Scientist: The target is a Methylobacterium protein of unassigned function: MAPSGPAAAICPHRFSRWAWSEGLRAGQTVALLVQDLGQAEAMRLGLVRLGLRVVCLDCAGRGQALADSLSQSDAALVVVDTNLADVYAGLMGRLASYPAVWWNGPGADYASLDLALAEQA

The starting binder is a nanobody, numbered sequentially rather than by an antibody scheme: EVQLVESGGGLVQPGRSLTLSCAASGFNLREAFGGWYRQAPGKQRELVAAIVLGVTYYADSVKGRFTISRDNAKNSIYLQMNSLRPEDTALYYCAAGPPRMLSRDLYWGQGTQVTVSS

This is the structural model for those sequences.
């Protein structure tokens, strides 16, 4: 049996439906702190379909530089990989405003994209 | 209505310990990130410790001395402060990430004063 591949595939259509159900509308910005390029691209495609702006954050970034990027994006929502939770925690206190946070990947028991996307038709 | 109520501040001598408590109501703390911040006179508010998705983060100045924890049954977060120094003197705030995605502001408590002095 082949080992599990990288991060789970994202369906752009399901991602669009999730984003719409969360109240995101054209002209708003979503930031992505997502390491897997395939996932990030699928998310971007789903968001752009709704007329949303997308900012891809540097997953190697930390501290004030990362916080500035997120603040400057004026994102309404940020998608964060669960394995970057410690990086995101380090931004608390450095942001100009605090977007809604949704978690991508295993280990989240609230605001979990894995669970929310499984529920989209 | 969301409320965060801090307690446990006071005047202590250097080297002593304090435990700060923050009780949340109006939302479930397990569904948000939580943190402790402090503001000394004339300084900007700074993050002291945060708990996000069960992962803890500490400012370098407090690593090894302070511990953040969460008690989901009591819907509370705590800051155990050991080996206190005069530099830890500040107004300490509990903060929680927005309980739902419609708000872009942290909710803040009113603060509890910690004074470390001989």

Where does it sit?

Colleague: All the structures and binding outcomes here are predicted, not measured. The nanobody's CDR2 lies against the target's helical patch around A85 and A89, and reaches target W103. Binder F33, Y37 and L47 gather around target M92. In CDR1, R30 forms a salt bridge with target D109, and E31 meets target Y110. CDR3 contacts target Y98, and its R104 pairs with target D74.

Scientist: Would you expect the M101T, R104H mutant to bind less well than this starting template?

Colleague: No, comparable binding is expected. In CDR3, M101 has no stable contact, and threonine only grazes target A100. H104 gives up arginine's salt bridge to target D74 and hydrogen bonds to A75 and S97, but keeps the backbone pairing with target Y98. The template stays.

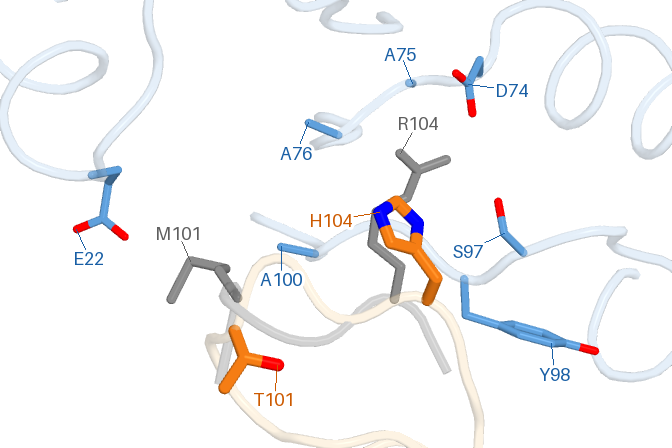
R104H and M101T near target D74, S97, Y98 and A100, with old side chains gray, new ones orange and target residues blue. Here and below, any dashes link polar atoms that lie close in one sampled model; some don't hold up in repeat predictions, and the text doesn't count them.

Scientist: Which direction does binding move with E31V and L106M?

Colleague: Downward, in the prediction. V31 only brushes target Y110, which glutamate rests against, while M106 still meets target Y98. Binder R104 also loses its hydrogen bond to target S97. Neither mutation can be blamed separately, and neither is kept.

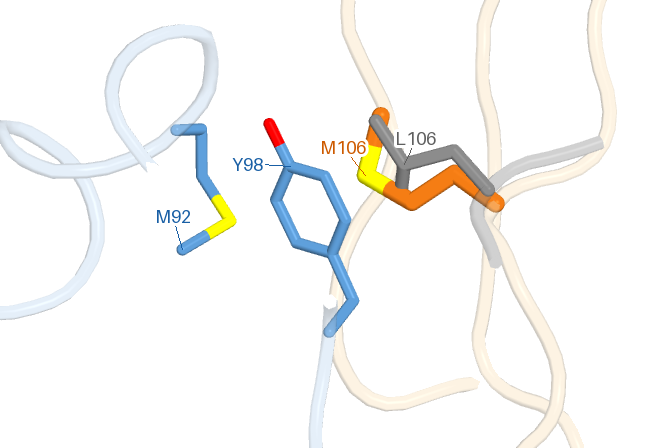
L106M beside target M92 and Y98.

Scientist: I'm tempted to drop R30L. Would I miss a better binder?

Colleague: No, it is predicted to bind about the same. Leucine trades the salt bridge for glancing contact with target D109 and Y110. That charge pair seems to contribute little, as is common where water competes for the charges.

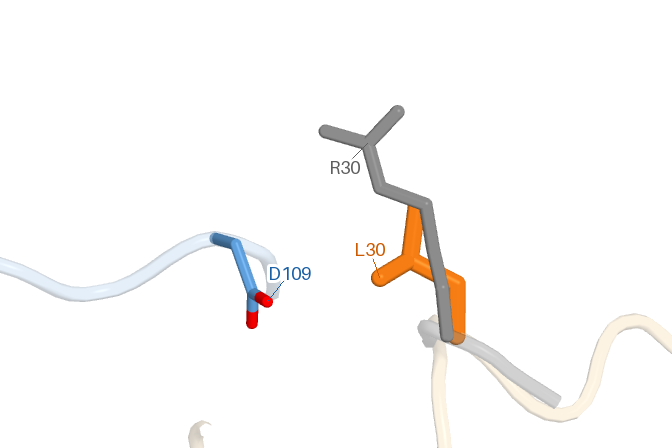
R30L beside target D109.

Scientist: Is weaker binding expected from M101V?

Colleague: No, similar binding is predicted. Valine skims target A100, where methionine has no lasting contact, and binder L102 picks up target L77. That is not enough to change the template.

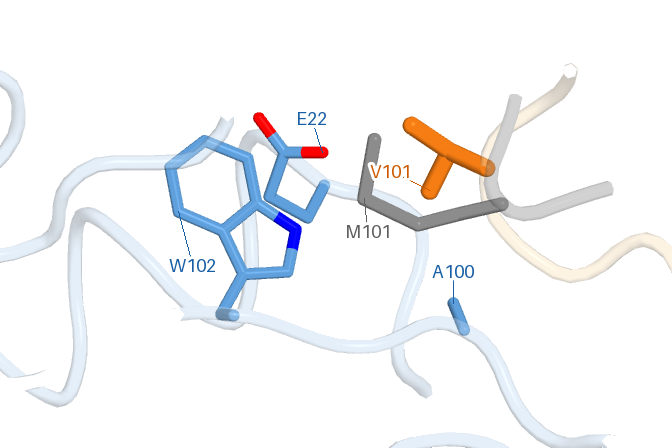
M101V near target E22, A100 and W102.

Scientist: Which way does V55A take binding?

Colleague: Upward, as modelled, and this mutant becomes the template. In CDR2, both valine and alanine lie against target A85 and D86, so the contacts don't explain the gain. Perhaps a small, unbranched side chain fits more easily against the helix.

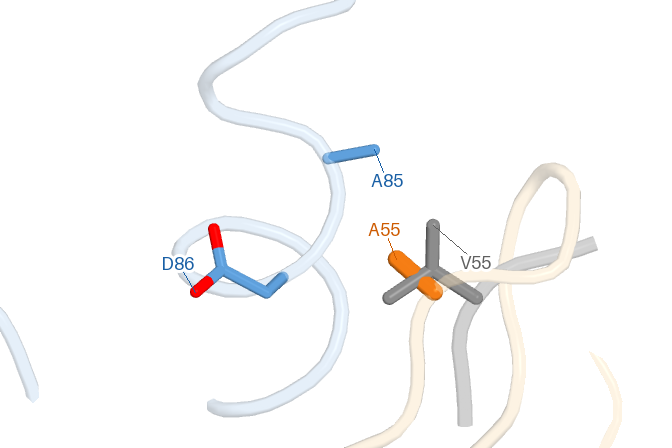
V55A beside target A85 and D86.

Scientist: Would leaving out R104G cost me a better binder?

Colleague: No, predicted binding is about level, so the template stays. Glycine loses the hydrogen bonds to target A75 and S97, and binder R100 leaves target W102. The backbone bond to target Y98 survives, as with histidine, suggesting that the main chain matters more here than the side chain.

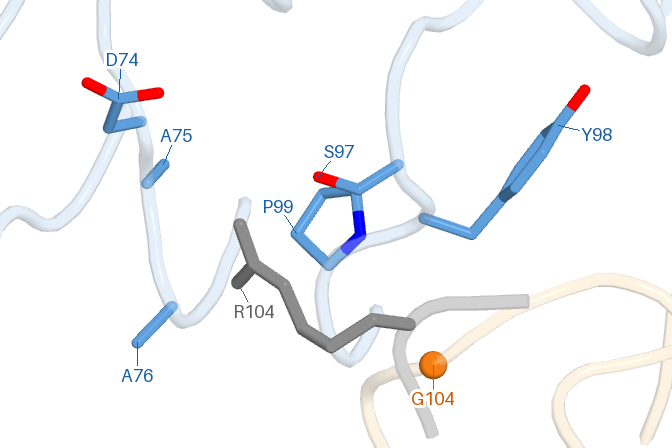
R104G near target D74, A75, S97 and Y98.

Scientist: Would you expect Y57S to bind less well than the template?

Colleague: No, I would expect better binding, and it is carried forward. This CDR2 tyrosine touches target A89 and G90 and hydrogen-bonds to R94, whereas serine retains only A89. The framework contacts shift too: binder Y37 exchanges its contacts with target M92 for a hydrogen bond to target Y98, and binder L47 moves from target G90 to M92. Removing the bulky ring may let this face settle more comfortably.

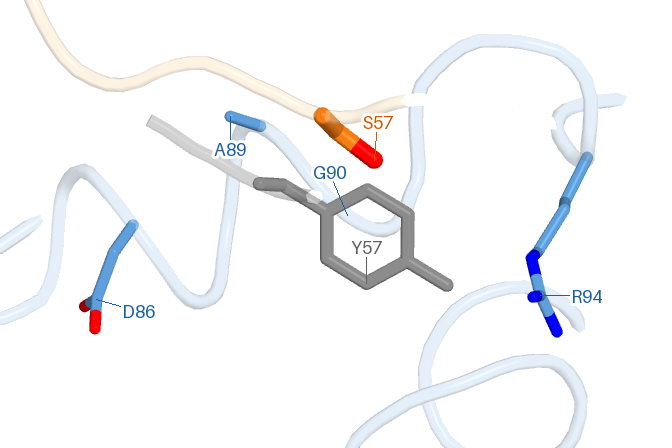
Y57S near target A89, G90 and R94.

Scientist: Where does binding go with S103N?

Colleague: Nowhere; the prediction stays flat. This CDR3 serine grazes target Y98 and A100, and asparagine grazes just Y98. Neither polar side chain appears to do much, and serine stays.

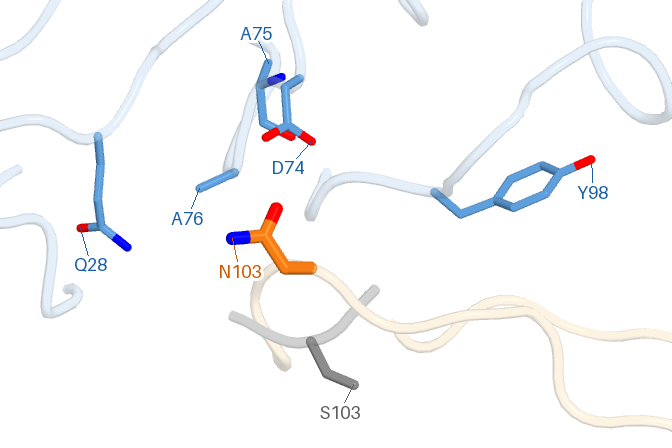
S103N near target A75, A76 and Y98.

Scientist: Suppose I drop the L53M, L106D mutant. Am I missing an improvement?

Colleague: No, drop it; predicted binding declines. In CDR2, M53 keeps target T82, W103 and A108 but loses A85 and Y110. D106 still meets target Y98, which binder F33 now also touches. A poorer fit at 53 or the cost of holding a charge against an aromatic ring could be responsible, but this mutant cannot separate them.

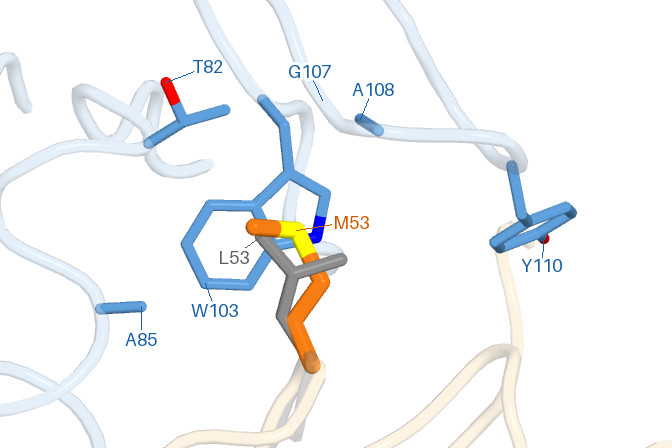
L53M among target T82, A85, W103, A108 and Y110.

Scientist: Is weaker binding expected for P99L with R104G?

Colleague: No, stronger binding is predicted, and both enter the template. Binder P99 has no stable contact, but L99 lies against target V101, Y110 and A111 and forms a backbone hydrogen bond with V101. G104 sheds arginine's contacts with target D74, A75 and S97 and pairs with the backbone of target Y98. Target Y110 loses binder R30 and L53 but gains R100.

Unlike proline, leucine has a backbone NH to offer a strand. Since R104G was neutral earlier, P99L is the likelier contributor, though it is not tested alone.

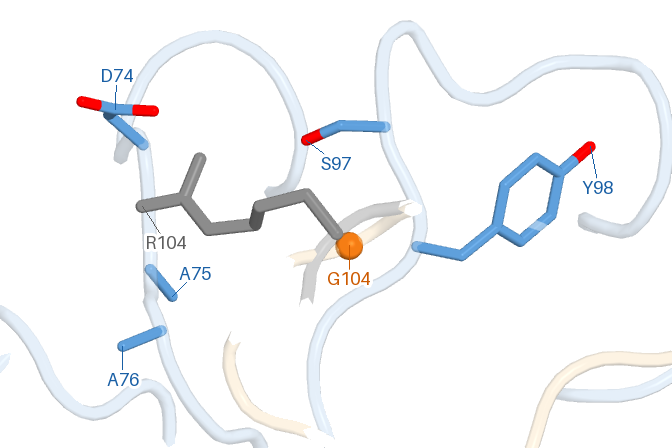
R104G beside target D74, A75, S97 and Y98.

Scientist: Which direction does binding move with L99I?

Colleague: Downward, by prediction, so leucine stays. Isoleucine keeps the backbone bond and side-chain contact with target V101 but loses Y110 and A111. Branching closer to the backbone probably gives it the wrong shape to reach them.

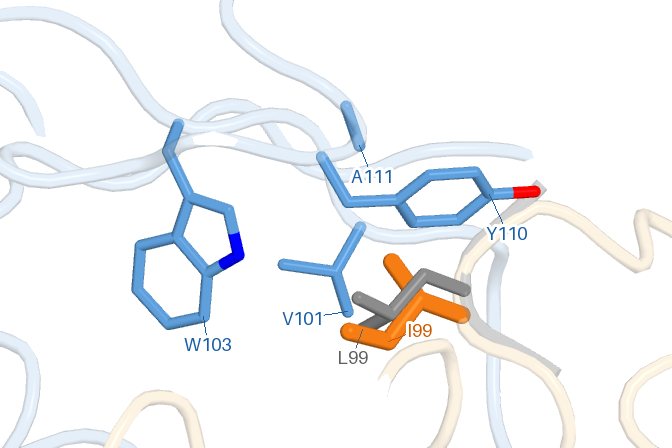
L99I among target V101, W103, Y110 and A111.

Scientist: Could I skip R100K without overlooking a better binder?

Colleague: You could; computed binding is about the same. This CDR3 arginine forms a salt bridge with target E22 and leans on W102 and Y110. Lysine loses the bridge but keeps both aromatic contacts and adds target A111, so the bridge itself seems dispensable. Arginine remains.

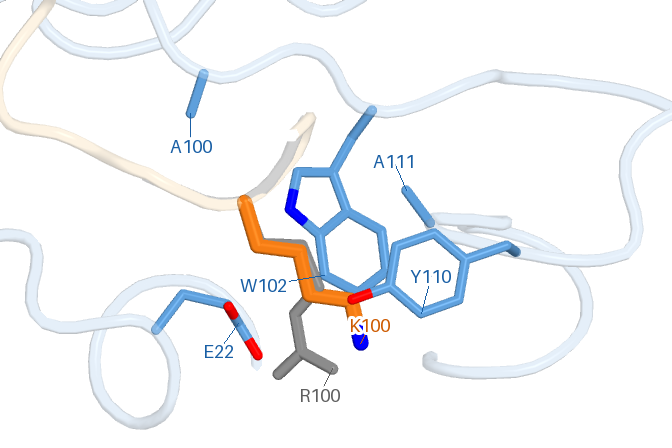
R100K near target E22, W102, Y110 and A111.

Scientist: Is R100F expected to bind less well than the template?

Colleague: Yes, far weaker binding is predicted. Phenylalanine loses target E22, W102 and Y110 and merely brushes A100, although binder L53 regains target Y110. Taken with lysine, this suggests the position suits a long, flexible, positive side chain that can lie along aromatic rings.

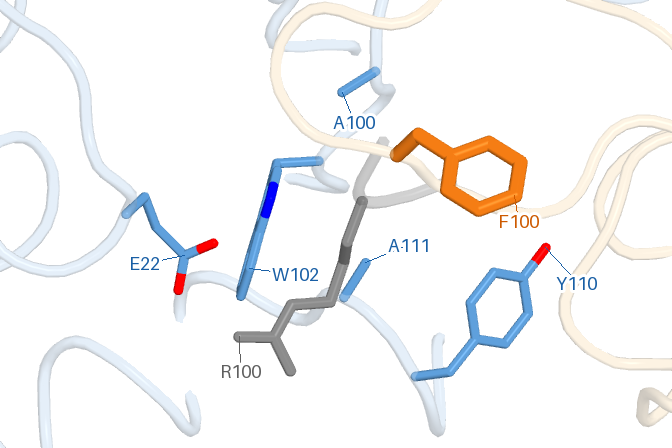
R100F near target E22, A100, W102 and Y110.

Scientist: Which way does binding go with G97V?

Colleague: Up, in the prediction, making this the template. Glycine has no persistent contact, whereas valine reaches from CDR3 to target Y98. Binder F33 gains target Y88 and A89, and binder R30 regains its hydrogen bond to target Y110, while binder L53 and R100 lose target T82 and Y110, respectively. Valine plausibly fills a space beside the Y98 ring.

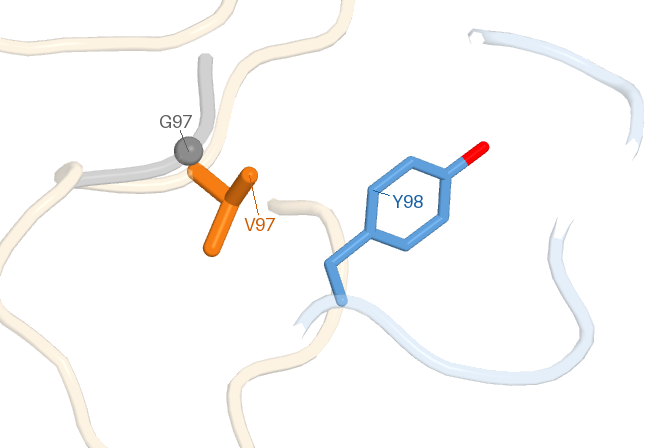
G97V beside target Y98.

Scientist: I'm inclined to drop L99F. Would I lose a better binder?

Colleague: No, it is predicted to bind worse. Phenylalanine keeps the contacts with target V101 and reaches W103 and A111, but loses Y110. Binder R30 and L53 also lose target Y110, though R100 gains it. As with isoleucine, a hydrophobic side chain alone seems insufficient without leucine's shape.

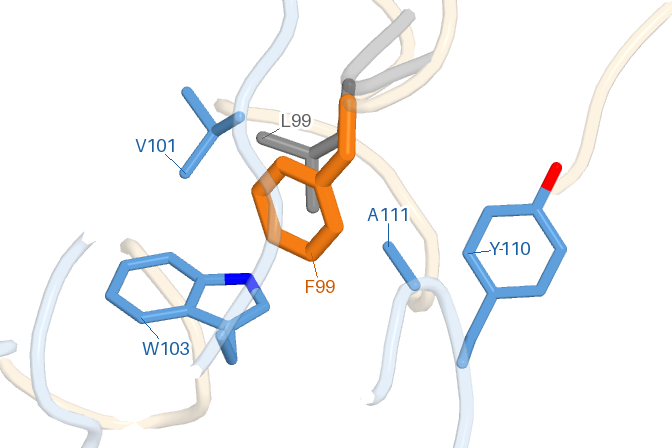
L99F among target V101, W103, Y110 and A111.

Scientist: Would N28A with M101T be expected to bind less well than the template?

Colleague: No, comparable binding is expected, and neither is kept. Position 28 in CDR1 has no stable contact either way, and T101 preserves the backbone bond that M101 now makes with target A100. Target Y110 again exchanges binder R30 and L53 for R100.

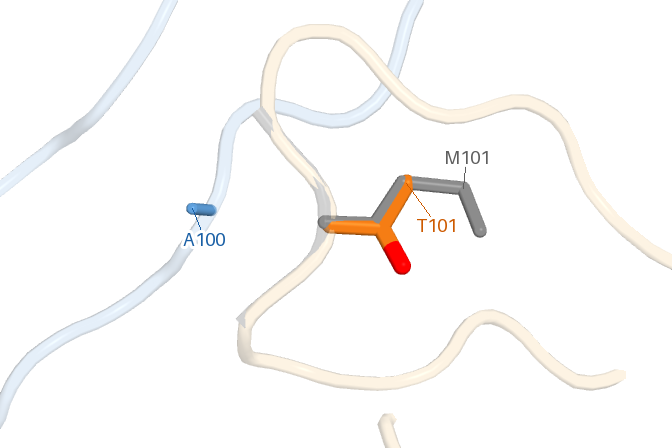
M101T, from the double mutant, beside target A100.

Scientist: And where does M101T alone move binding?

Colleague: Nowhere, as modelled. The backbone bond to target A100 persists, with the same shifts around Y110. That suggests N28A is neutral too, with no hidden cancellation between the mutations.

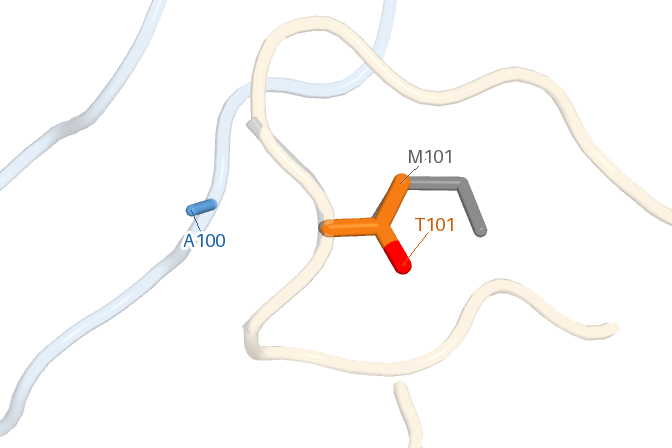
M101T beside target A100.

Scientist: Would dropping L102I mean missing an improvement?

Colleague: No, predicted binding is much the same. This CDR3 leucine nestles against target G23, L24, A76 and L77, while isoleucine retains only A76. Binder S103 also loses its backbone bond to target A76. The contacts don't explain why those losses are tolerated.

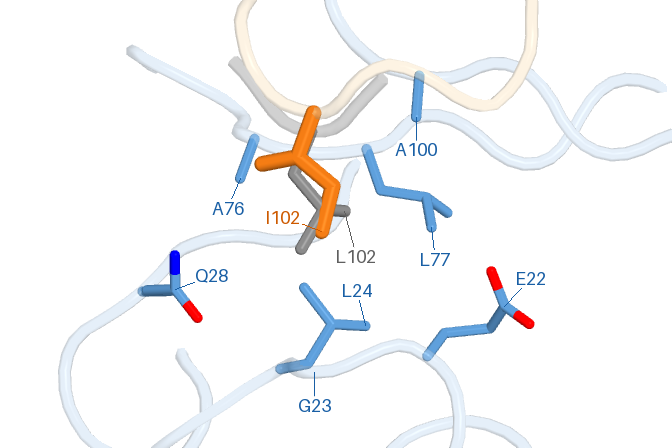
L102I among target G23, L24, A76 and L77.

Scientist: Is weaker binding expected with G34M?

Colleague: No, I would expect similar binding. At this CDR1 position, glycine and methionine both only skim target M92. Contacts around target T82 and Y110 shift, but the added side chain apparently finds little to engage.

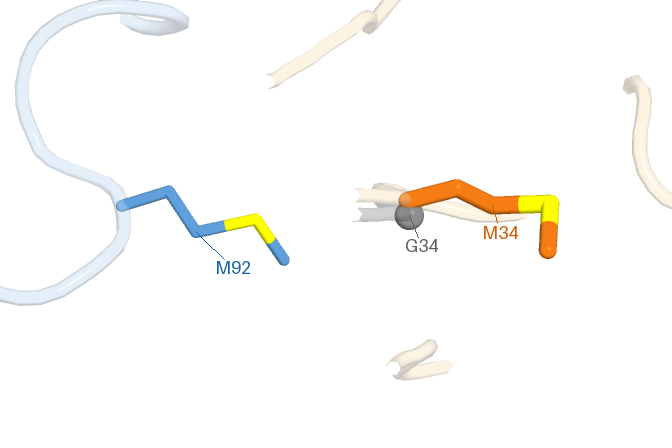
G34M beside target M92.

Scientist: Which design comes out best overall?

Colleague: The template carrying V55A, Y57S, G97V, P99L and R104G. It is predicted to bind far better than the start, with a confidently modelled interface: EVQLVESGGGLVQPGRSLTLSCAASGFNLREAFGGWYRQAPGKQRELVAAIVLGATSYADSVKGRFTISRDNAKNSIYLQMNSLRPEDTALYYCAAVPLRMLSGDLYWGQGTQVTVSS

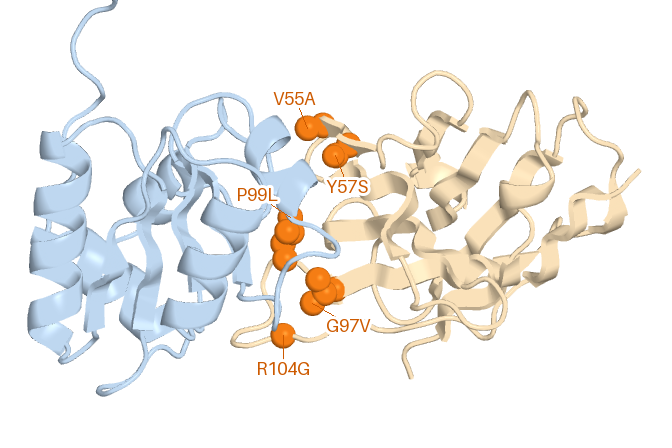
The whole final complex, with the target pale blue, the binder pale orange and side chains that differ from the start as orange spheres.

Scientist: So what does this target want from a binder?

Colleague: The predictions favor a CDR3 that pairs with the target's backbone, joining binder 99, 101, 103 and 104 to target V101, A100, A76 and Y98, respectively. They favor leucine at binder 99, arginine or lysine at 100 against target W102, and valine at 97 against target Y98. In CDR2, they prefer small residues facing the target helix, alanine at 55 and serine at 57. Binder F33, Y37 and L47 surround target M92, though no mutant tests them.

Binder positions 28, 30, 34 and 101 through 104 tolerate the substitutions tried. The predictions argue against isoleucine or phenylalanine at 99, and most strongly against phenylalanine at 100. Keeping binder E31, L53 and L106 is prudent, although that evidence comes only from paired mutations.